# Side-chain replacements in a nanobody against an LLM class flavin-dependent oxidoreductase

The target was an LLM class flavin-dependent oxidoreductase from Mycobacteriales.

Target sequence: MAKTSTGLRFPAKVGVWWNSEPWPIREAQAIAKDIEAMGFGSLFMPEGGGKDALIESAAFLAATDRLVVGTGIANIHFRIPLPAETGARTLAALYLGRFVLGLGVSHAPTWSRCSKVRTASR

Starting nanobody, numbered sequentially rather than by an antibody scheme: QVQLQESGGGLVQAGGSLRLSCAASGNIDSSYFVGWYRQAPGKEREFVAGIYGEIIRYADSVKGRFTISRDNAKNTVYLQMNSLKPEDTAVYYCAALSFELNERYWGQGTQVTVSS

Predicted structure:
Amino acid sequence: MAKTSTGLRFPAKVGVWWNSEPWPIREAQAIAKDIEAMGFGSLFMPEGGGKDALIESAAFLAATDRLVVGTGIANIHFRIPLPAETGARTLAALYLGRFVLGLGVSHAPTWSRCSKVRTASR
Amino acid sequence: QVQLQESGGGLVQAGGSLRLSCAASGNIDSSYFVGWYRQAPGKEREFVAGIYGEIIRYADSVKGRFTISRDNAKNTVYLQMNSLKPEDTAVYYCAALSFELNERYWGQGTQVTVSS
């Protein structure tokens, strides 16, 4: 398993960006399991106010074994810096090498702007 | 807006074969994740096989025995099931997921019964 400069352990190079916000959380967890079963290495989701991105990330991480889960992106206006940092650190400690916190307001890295399957750039 | 219809289920003796079809009423192309799932009585629905573009995956319990394929001209996805076992007995469902449209469609299911 290749590491990135951030210590992430992607199980595969191809990942998915998916707008999970309108889905009930238990159905979203089932889809995250399917994404992993198909051999994708990562799942990234947006945060538009429908669900808390850190809590949803925890739910996806709990439902999967190796999938890297990340925010693409978490909106910086939805929480002040301390909860964002401590939440991300807690997930990173609980799911070593499997969580990515992406932050922003409207623009996202190349992997977070596409609804298609993408090769993880990191 | 997409309707899926499974067919091809039935009763078969152990060691036999069946081919399931999942015909779609709406356009499903290579951008849809199409999967076969099964649910035996008293159990949770489980993933069997999936196809997404050129990516094909199988559950460990069916690898080497089942083959998923797609015929885009017929808007149909197939599951060829060989060397069937009694533990393959279940209702088989197909589902199509569009990440772009953010929608998931399920078929009504087709019964597969494998007698020993």
């Amino acid at each position: 398993m290749a590491k990135t400069s951030t210590g992430l352990r992607f199980p595969a190079k191809v990942g998915v960006w998916w707008n999970s916000e309108p889905w009930p959380i238990r159905e979203a967890q089932a889809i995250a399991k399917d994404i992993e079963a198909m051999g994708f290495g990562s799942l990234f989701m947006p945060e538009g106010g429908g669900k808390d991105a850190l809590i949803e990330s925890a739910a996806f991480l709990a439902a999967t074994d190796r999938l890297v889960v990340g925010t693409g992106i978490a909106n910086i206006h939805f929480r002040i810096p301390l909860p964002a940092e401590t939440g991300a650190r807690t997930l990173a400690a609980l799911y070593l090498g499997r969580f990515v916190l992406g932050l922003g307001v409207s623009h996202a890295p190349t992997w977070s702007r596409c609804s298609k399957v993408r090769t993880a750039s990191r | 807006q997409v309707q899926l219809q499974e067919s091809g289920g039935g009763l078969v003796q152990a060691g036999g074969s069946l081919r399931l079809s999942c015909a779609a009423s709406g356009n499903i192309d290579s951008s849809y994740f199409v999967g076969w799932y099964r649910q035996a009585p008293g159990k949770e629905r489980e993933f069997v096989a999936g196809i997404y573009g050129e990516i094909i995956r199988y559950a460990d319990s069916v690898k080497g025995r089942f083959t998923i394929s797609r015929d885009n001209a017929k808007n149909t996805v197939y599951l060829q099931m060989n060397s069937l076992k009694p533990e393959d007995t279940a209702v088989y469902y197909c589902a199509a997921l569009s990440f772009e449209l953010n929608e998931r469609y399920w078929g009504q299911g087709t019964q597969v019964t494998v007698s020993s």

All structures and binding outcomes were predicted from computed models of the interface, and none was measured.

## I55F/E100W

The double replacement I55F/E100W was predicted to impair binding relative to the starting design. In CDR2, I55 had rested against target F40, whereas F55 only grazed target M38. Position 100 in CDR3 made no lasting contact as either glutamate or tryptophan, and binder L97 lost its packing against target I31. Reduced hydrophobic contact may explain the result, although the two replacements were not tested separately.

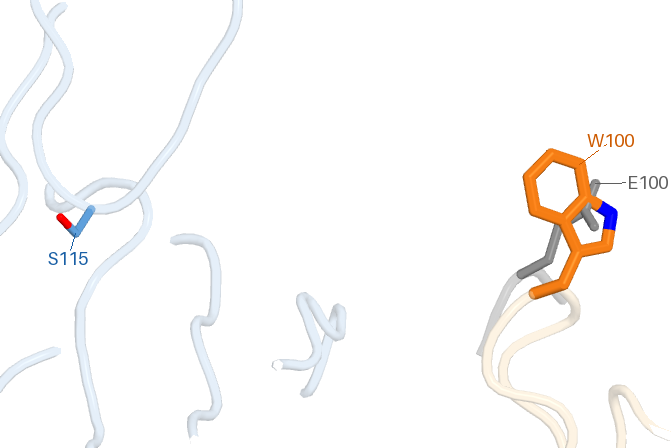
E100W is shown near target S115, with the old side chain in gray, the new one in orange and the target in blue. Only one of the repeated predictions is pictured each time, with dashes for its possible hydrogen bonds; the text goes by what most predictions agree on, which may be fewer bonds.

## N102K

N102K was predicted to impair binding severely. The original CDR3 asparagine formed hydrogen bonds with target W18, W23 and the backbone of N19, and also lay against W23. With lysine, the nanobody could not be placed reliably on the target. A short amide can both donate and accept hydrogen bonds, a role that the longer, charged lysine probably could not fill.

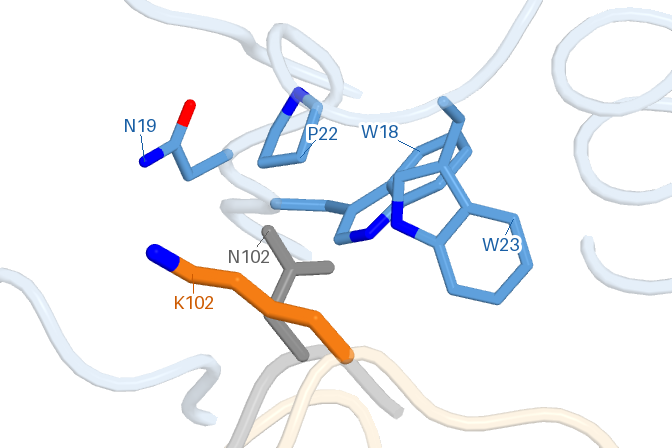
N102K is shown with target W18, N19, P22 and W23.

## R57Y

A large impairment of binding was predicted for R57Y. In CDR2, R57 lay against target M38 and formed a hydrogen bond with its backbone. The tyrosine variant had no dependable binding geometry, which suggested that a rigid ring was a poor substitute for a flexible donor in this setting.

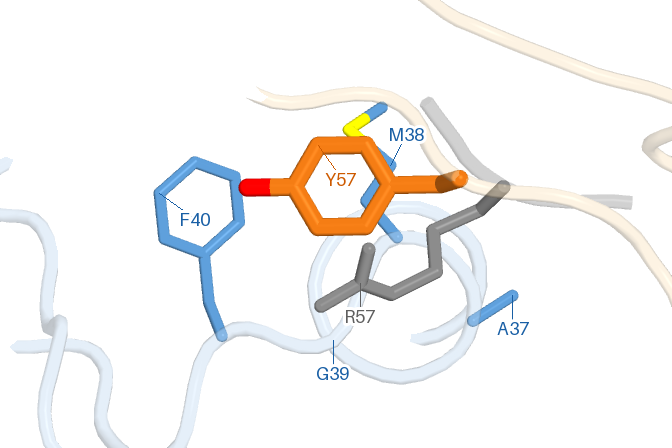
R57Y is shown beside target A37, M38, G39 and F40.

## Y52Q

Y52Q, also in CDR2, was predicted to impair binding. Y52 had packed against target F40, but glutamine barely reached it. The nanobody shifted, and packing was lost between binder F33 and target D34 and between binder L97 and target I31. The aromatic pairing with F40 may therefore have helped to position the wider interface.

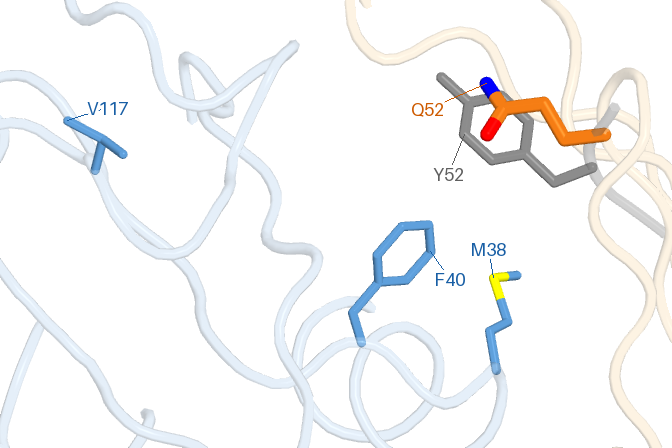
Y52Q is shown with target M38, F40 and V117.

## N102F

The N102F variant was predicted to impair binding greatly, and it yielded no trustworthy model of the complex. Although target W18 and W23 offered aromatic neighbors, a phenylalanine side chain cannot form the hydrogen bonds that asparagine had made with them. Their loss was a likely cause.

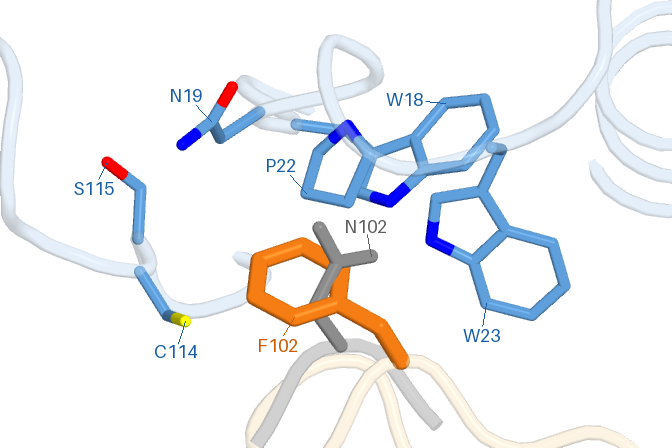
N102F is shown among target residues including W18, N19, P22 and W23.

## N102W

With N102W, the prediction was again a severe impairment of binding. No reliable placement emerged, so new contacts could not be assigned. Tryptophan can donate a hydrogen bond, but its bulky ring probably could not reproduce the fit of asparagine against target W18, N19 and W23.

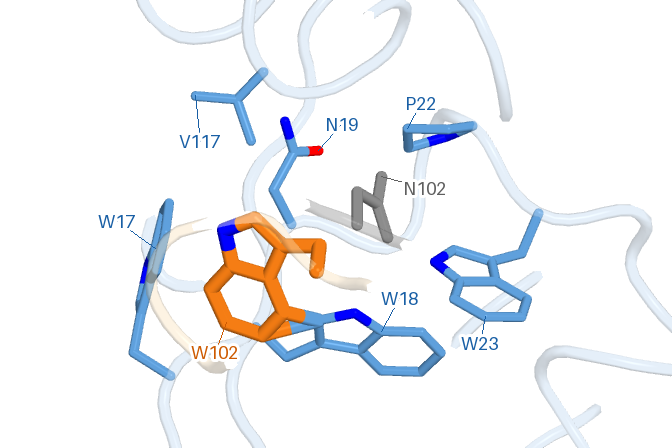
N102W is shown with nearby target residues, including W17, W18, N19 and W23.

## E103D

Shortening a CDR3 side chain through E103D was predicted to impair binding. E103 had brushed target W23, while D103 kept the negative charge and made no persistent contact. So small a change in contacts did not explain the outcome.

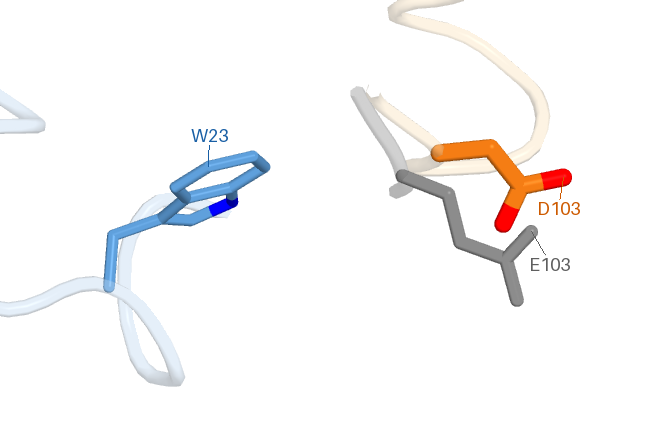
E103D is shown near target W23.

## R57I

R57I was predicted to impair binding sharply. The variant lacked a credible bound arrangement. Isoleucine is hydrophobic, but it is shorter than arginine and its side chain cannot donate a hydrogen bond to the backbone of target M38. As with R57Y, the reach and polar tip of arginine appeared to matter.

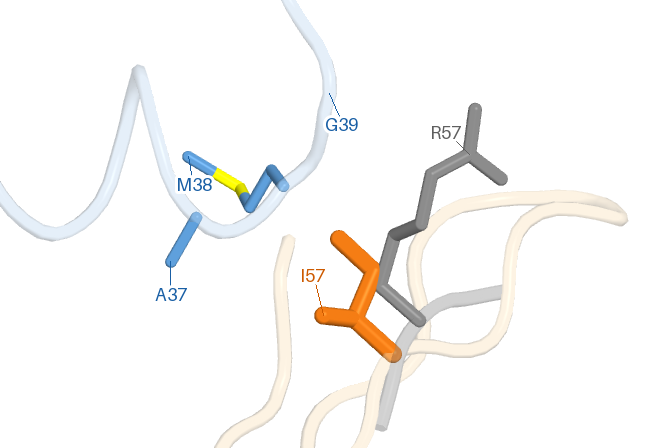
R57I is shown beside target A37, M38 and G39.

## G50L

Adding a side chain in CDR2 through G50L was predicted to impair binding. Leucine packed against target M38, which glycine had scarcely touched. Binder F33 exchanged its contact with target D34 for one with F40, and binder F99 took over from L97 against target I31. These rearrangements may have cost more than the local packing supplied.

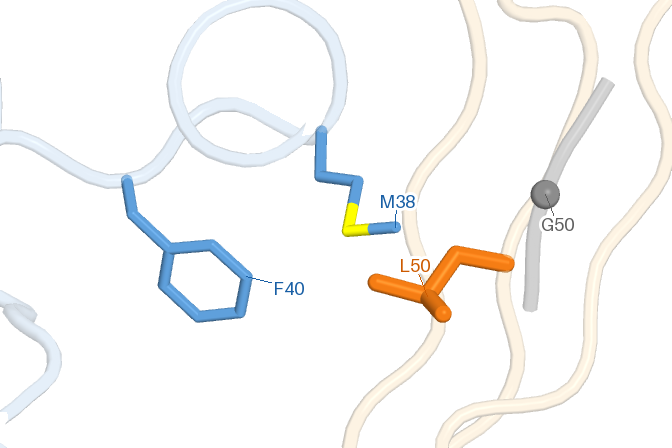
G50L is shown with target M38 and F40.

## G50Y

G50Y left predicted binding essentially unchanged. Unlike glycine, tyrosine lay against target M38 and formed a hydrogen bond with its backbone. The nanobody moved, bringing binder F33 onto target F40 and binder E44 into a salt bridge with target K33. In exchange, target D34 lost its packing with binder F33 and its hydrogen bond with binder Y37, and binder Y52 left target F40.

Gains and losses apparently balanced. Because the larger tyrosine was tolerated, size alone could not explain the G50L result.

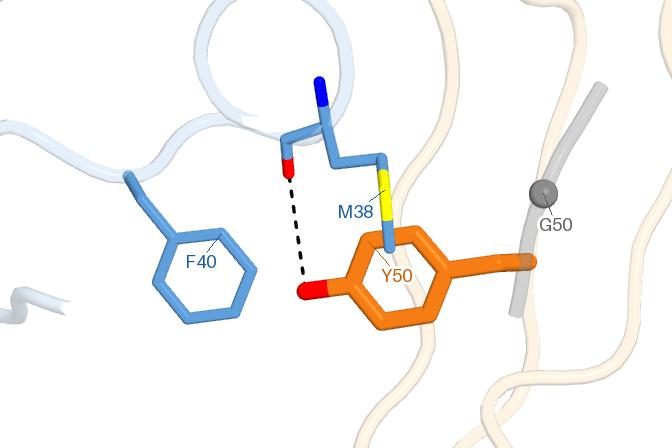
G50Y is shown with target M38 and F40.

## R57Y/L97F

Combined, R57Y/L97F was predicted to impair binding. Y57 contacted target A37, M38 and G39 but lacked the backbone hydrogen bond of arginine. In CDR3, F97 packed against target W18 and I31, where leucine had met W23 and I31. The binding orientation shifted, and binder F99 gained contact with target M38.

The penalty was smaller than for R57Y alone, suggesting that F97 partly compensated for the loss of arginine.

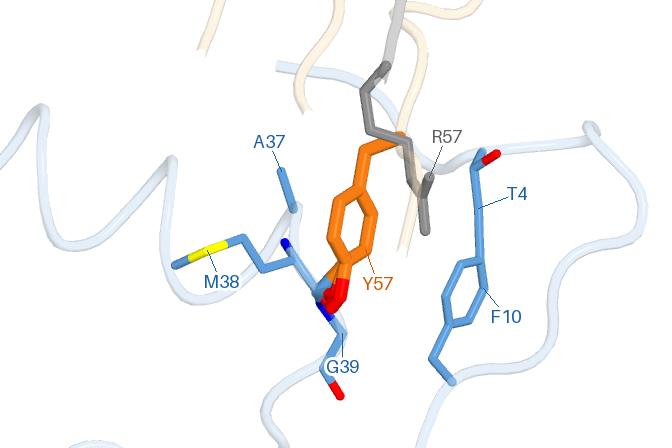
The R57Y replacement is shown with target T4, F10, A37, M38 and G39.

## F99S/R104G

A severe impairment of binding was predicted for F99S/R104G. In CDR3, F99 had covered target V16, W18 and I35, while R104 lay along target W23 and I31 and formed a salt bridge with D34. The variant could not be positioned with confidence. Removing both a hydrophobic anchor and a charge pair was a plausible cause, but their separate contributions were unresolved. The starting design was still the running best.

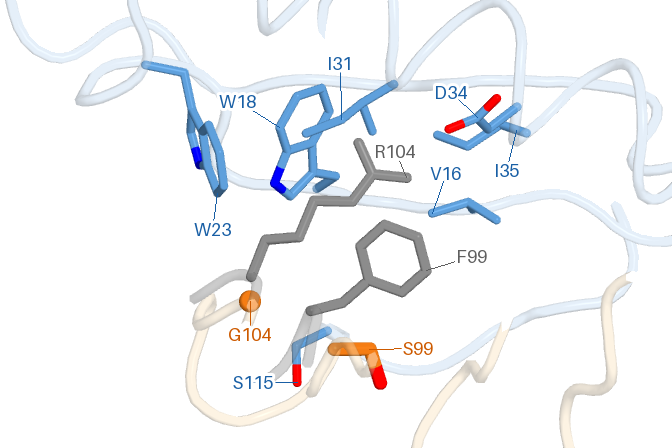
F99S/R104G is overlaid on the earlier design's pose, with target residues including V16, W18, W23, I31, D34 and I35.

## I55R

I55R was predicted to improve binding and became the running best. Arginine preserved the contact that isoleucine had made with target F40, and added both packing against M38 and a hydrogen bond to its backbone. This CDR2 position faced the end of a target helix, where backbone carbonyls are often available. A long aliphatic stem ending in a donor group probably suited that mixed surface.

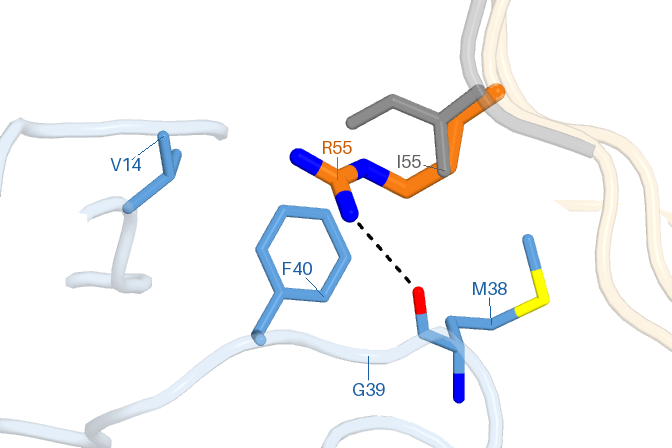
I55R is shown with target V14, M38, G39 and F40.

## N102L

Introduced into the I55R design, N102L was predicted to impair binding heavily. No convincing complex was obtained. Leucine is close to asparagine in size and shape but is nonpolar, so this result pointed to the hydrogen bonds with target W18, N19 and W23, beyond simple fit, as the important feature of N102.

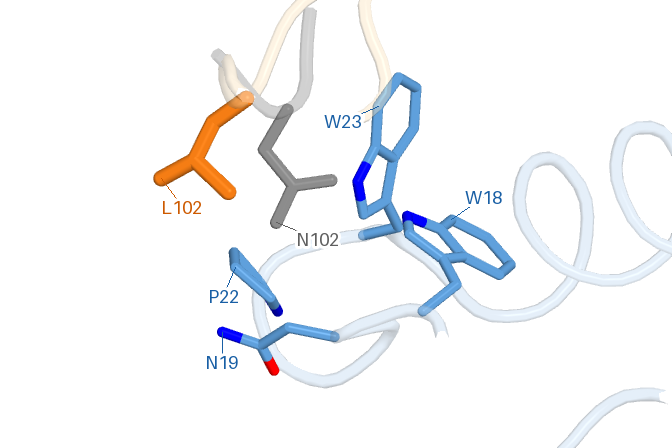
N102L is overlaid on the earlier design's pose, with target W18, N19, P22 and W23.

## E103K

The charge reversal E103K was predicted to improve binding, and it joined I55R in the running best. Like glutamate, lysine only skimmed target W23, but neighboring binder R104 gained a salt bridge with target E27. The benefit may have been indirect, with removal of a negative charge easing the approach of CDR3 to an acidic part of the target helix. That reading was compatible with E103D, which had retained the charge.

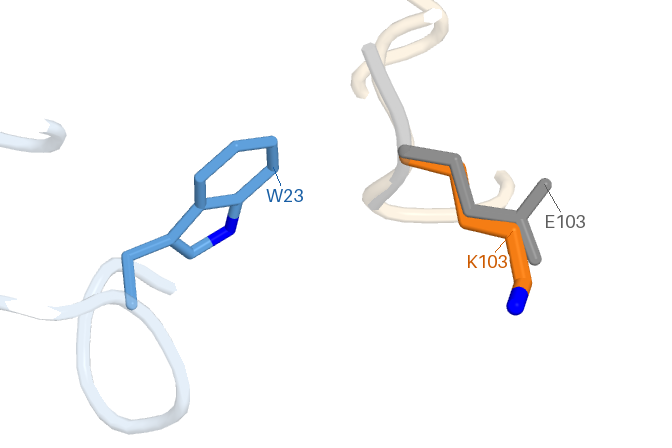
E103K is shown near target W23.

## F33L/L97F

F33L/L97F was predicted to improve binding over the I55R/E103K design, and both replacements were carried forward. In CDR1, L33 kept the contact of phenylalanine with target M38 but gave up D34. F97 retained the contacts of leucine with target W23 and I31 and also reached W18. The salt bridge between binder R104 and target E27 was lost.

Broader aromatic packing at position 97 was a plausible contributor, in line with R57Y/L97F. Neither replacement was tested alone, however, so the gain could be assigned only to the pair.

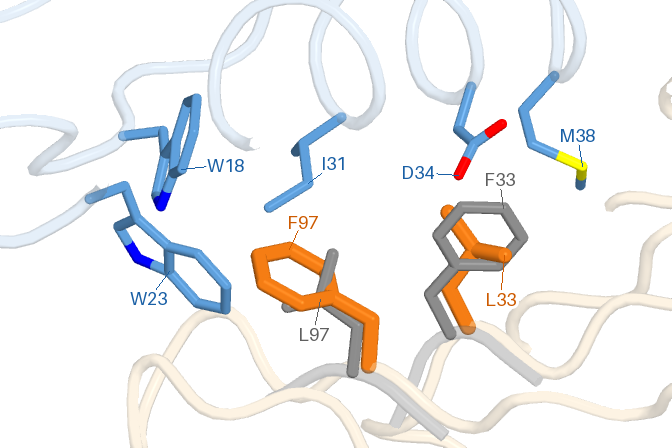
F33L/L97F is shown with target W18, W23, I31, D34 and M38.

## G50L in the F33L/I55R/L97F/E103K background

In this background, G50L was again predicted to impair binding, and it was not retained. Leucine replaced the marginal contact of glycine with packing against target D34 and M38, while binder framework residue F47 lost its contact with M38. As before, leucine seemed to gain contacts at the expense of existing ones.

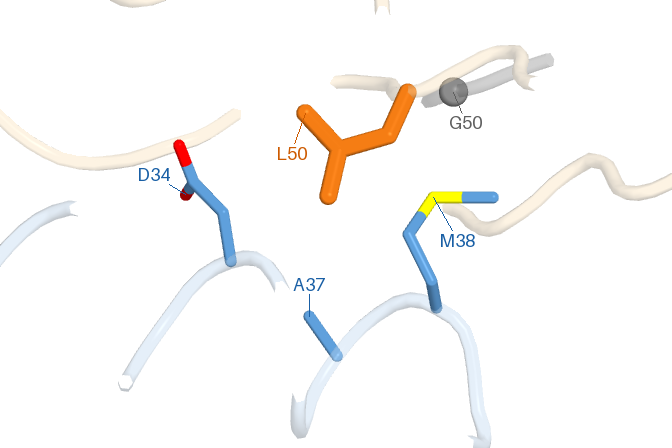
G50L is shown with target D34, A37 and M38.

## F33L/I55R/L97F/E103K

The best design overall carried F33L/I55R/L97F/E103K. Together these replacements were predicted to improve binding greatly over the starting nanobody, and the interface was modeled with confidence.

Final sequence: QVQLQESGGGLVQAGGSLRLSCAASGNIDSSYLVGWYRQAPGKEREFVAGIYGERIRYADSVKGRFTISRDNAKNTVYLQMNSLKPEDTAVYYCAAFSFELNKRYWGQGTQVTVSS

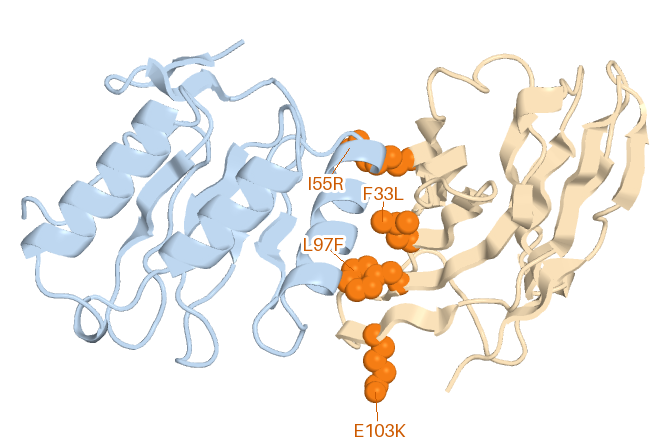
The whole final complex is shown with the target in pale blue, the binder in pale orange and the side chains that differ from the start as orange spheres.

The predictions favored a CDR3 that combined hydrophobic coverage with precise polar contacts. Binder F97 and F99 supplied aromatic rings for the patch formed by target V16, W18, W23, I31 and I35. The small amide of binder N102 bonded to target W18, W23 and the N19 backbone, and none of the tested alternatives could replace it. Target D34 was met by a salt bridge from binder R104 and a hydrogen bond from binder Y37, while lysine was preferred to an acidic residue at binder position 103.

Around target A37, M38 and F40, the models favored hydrophobic packing from binder L33, F47 and Y52, together with arginines at positions 55 and 57. In the final model, R55 held the hydrogen bond to the M38 backbone, and R57 packed against A37 and M38.

The predictions argued against replacing binder N102 or R57, removing F99 and R104 together, exchanging the Y52 ring for glutamine, or placing leucine at position 50. Added contacts alone did not ensure better predicted binding, and they tended to help when the surrounding packing was preserved.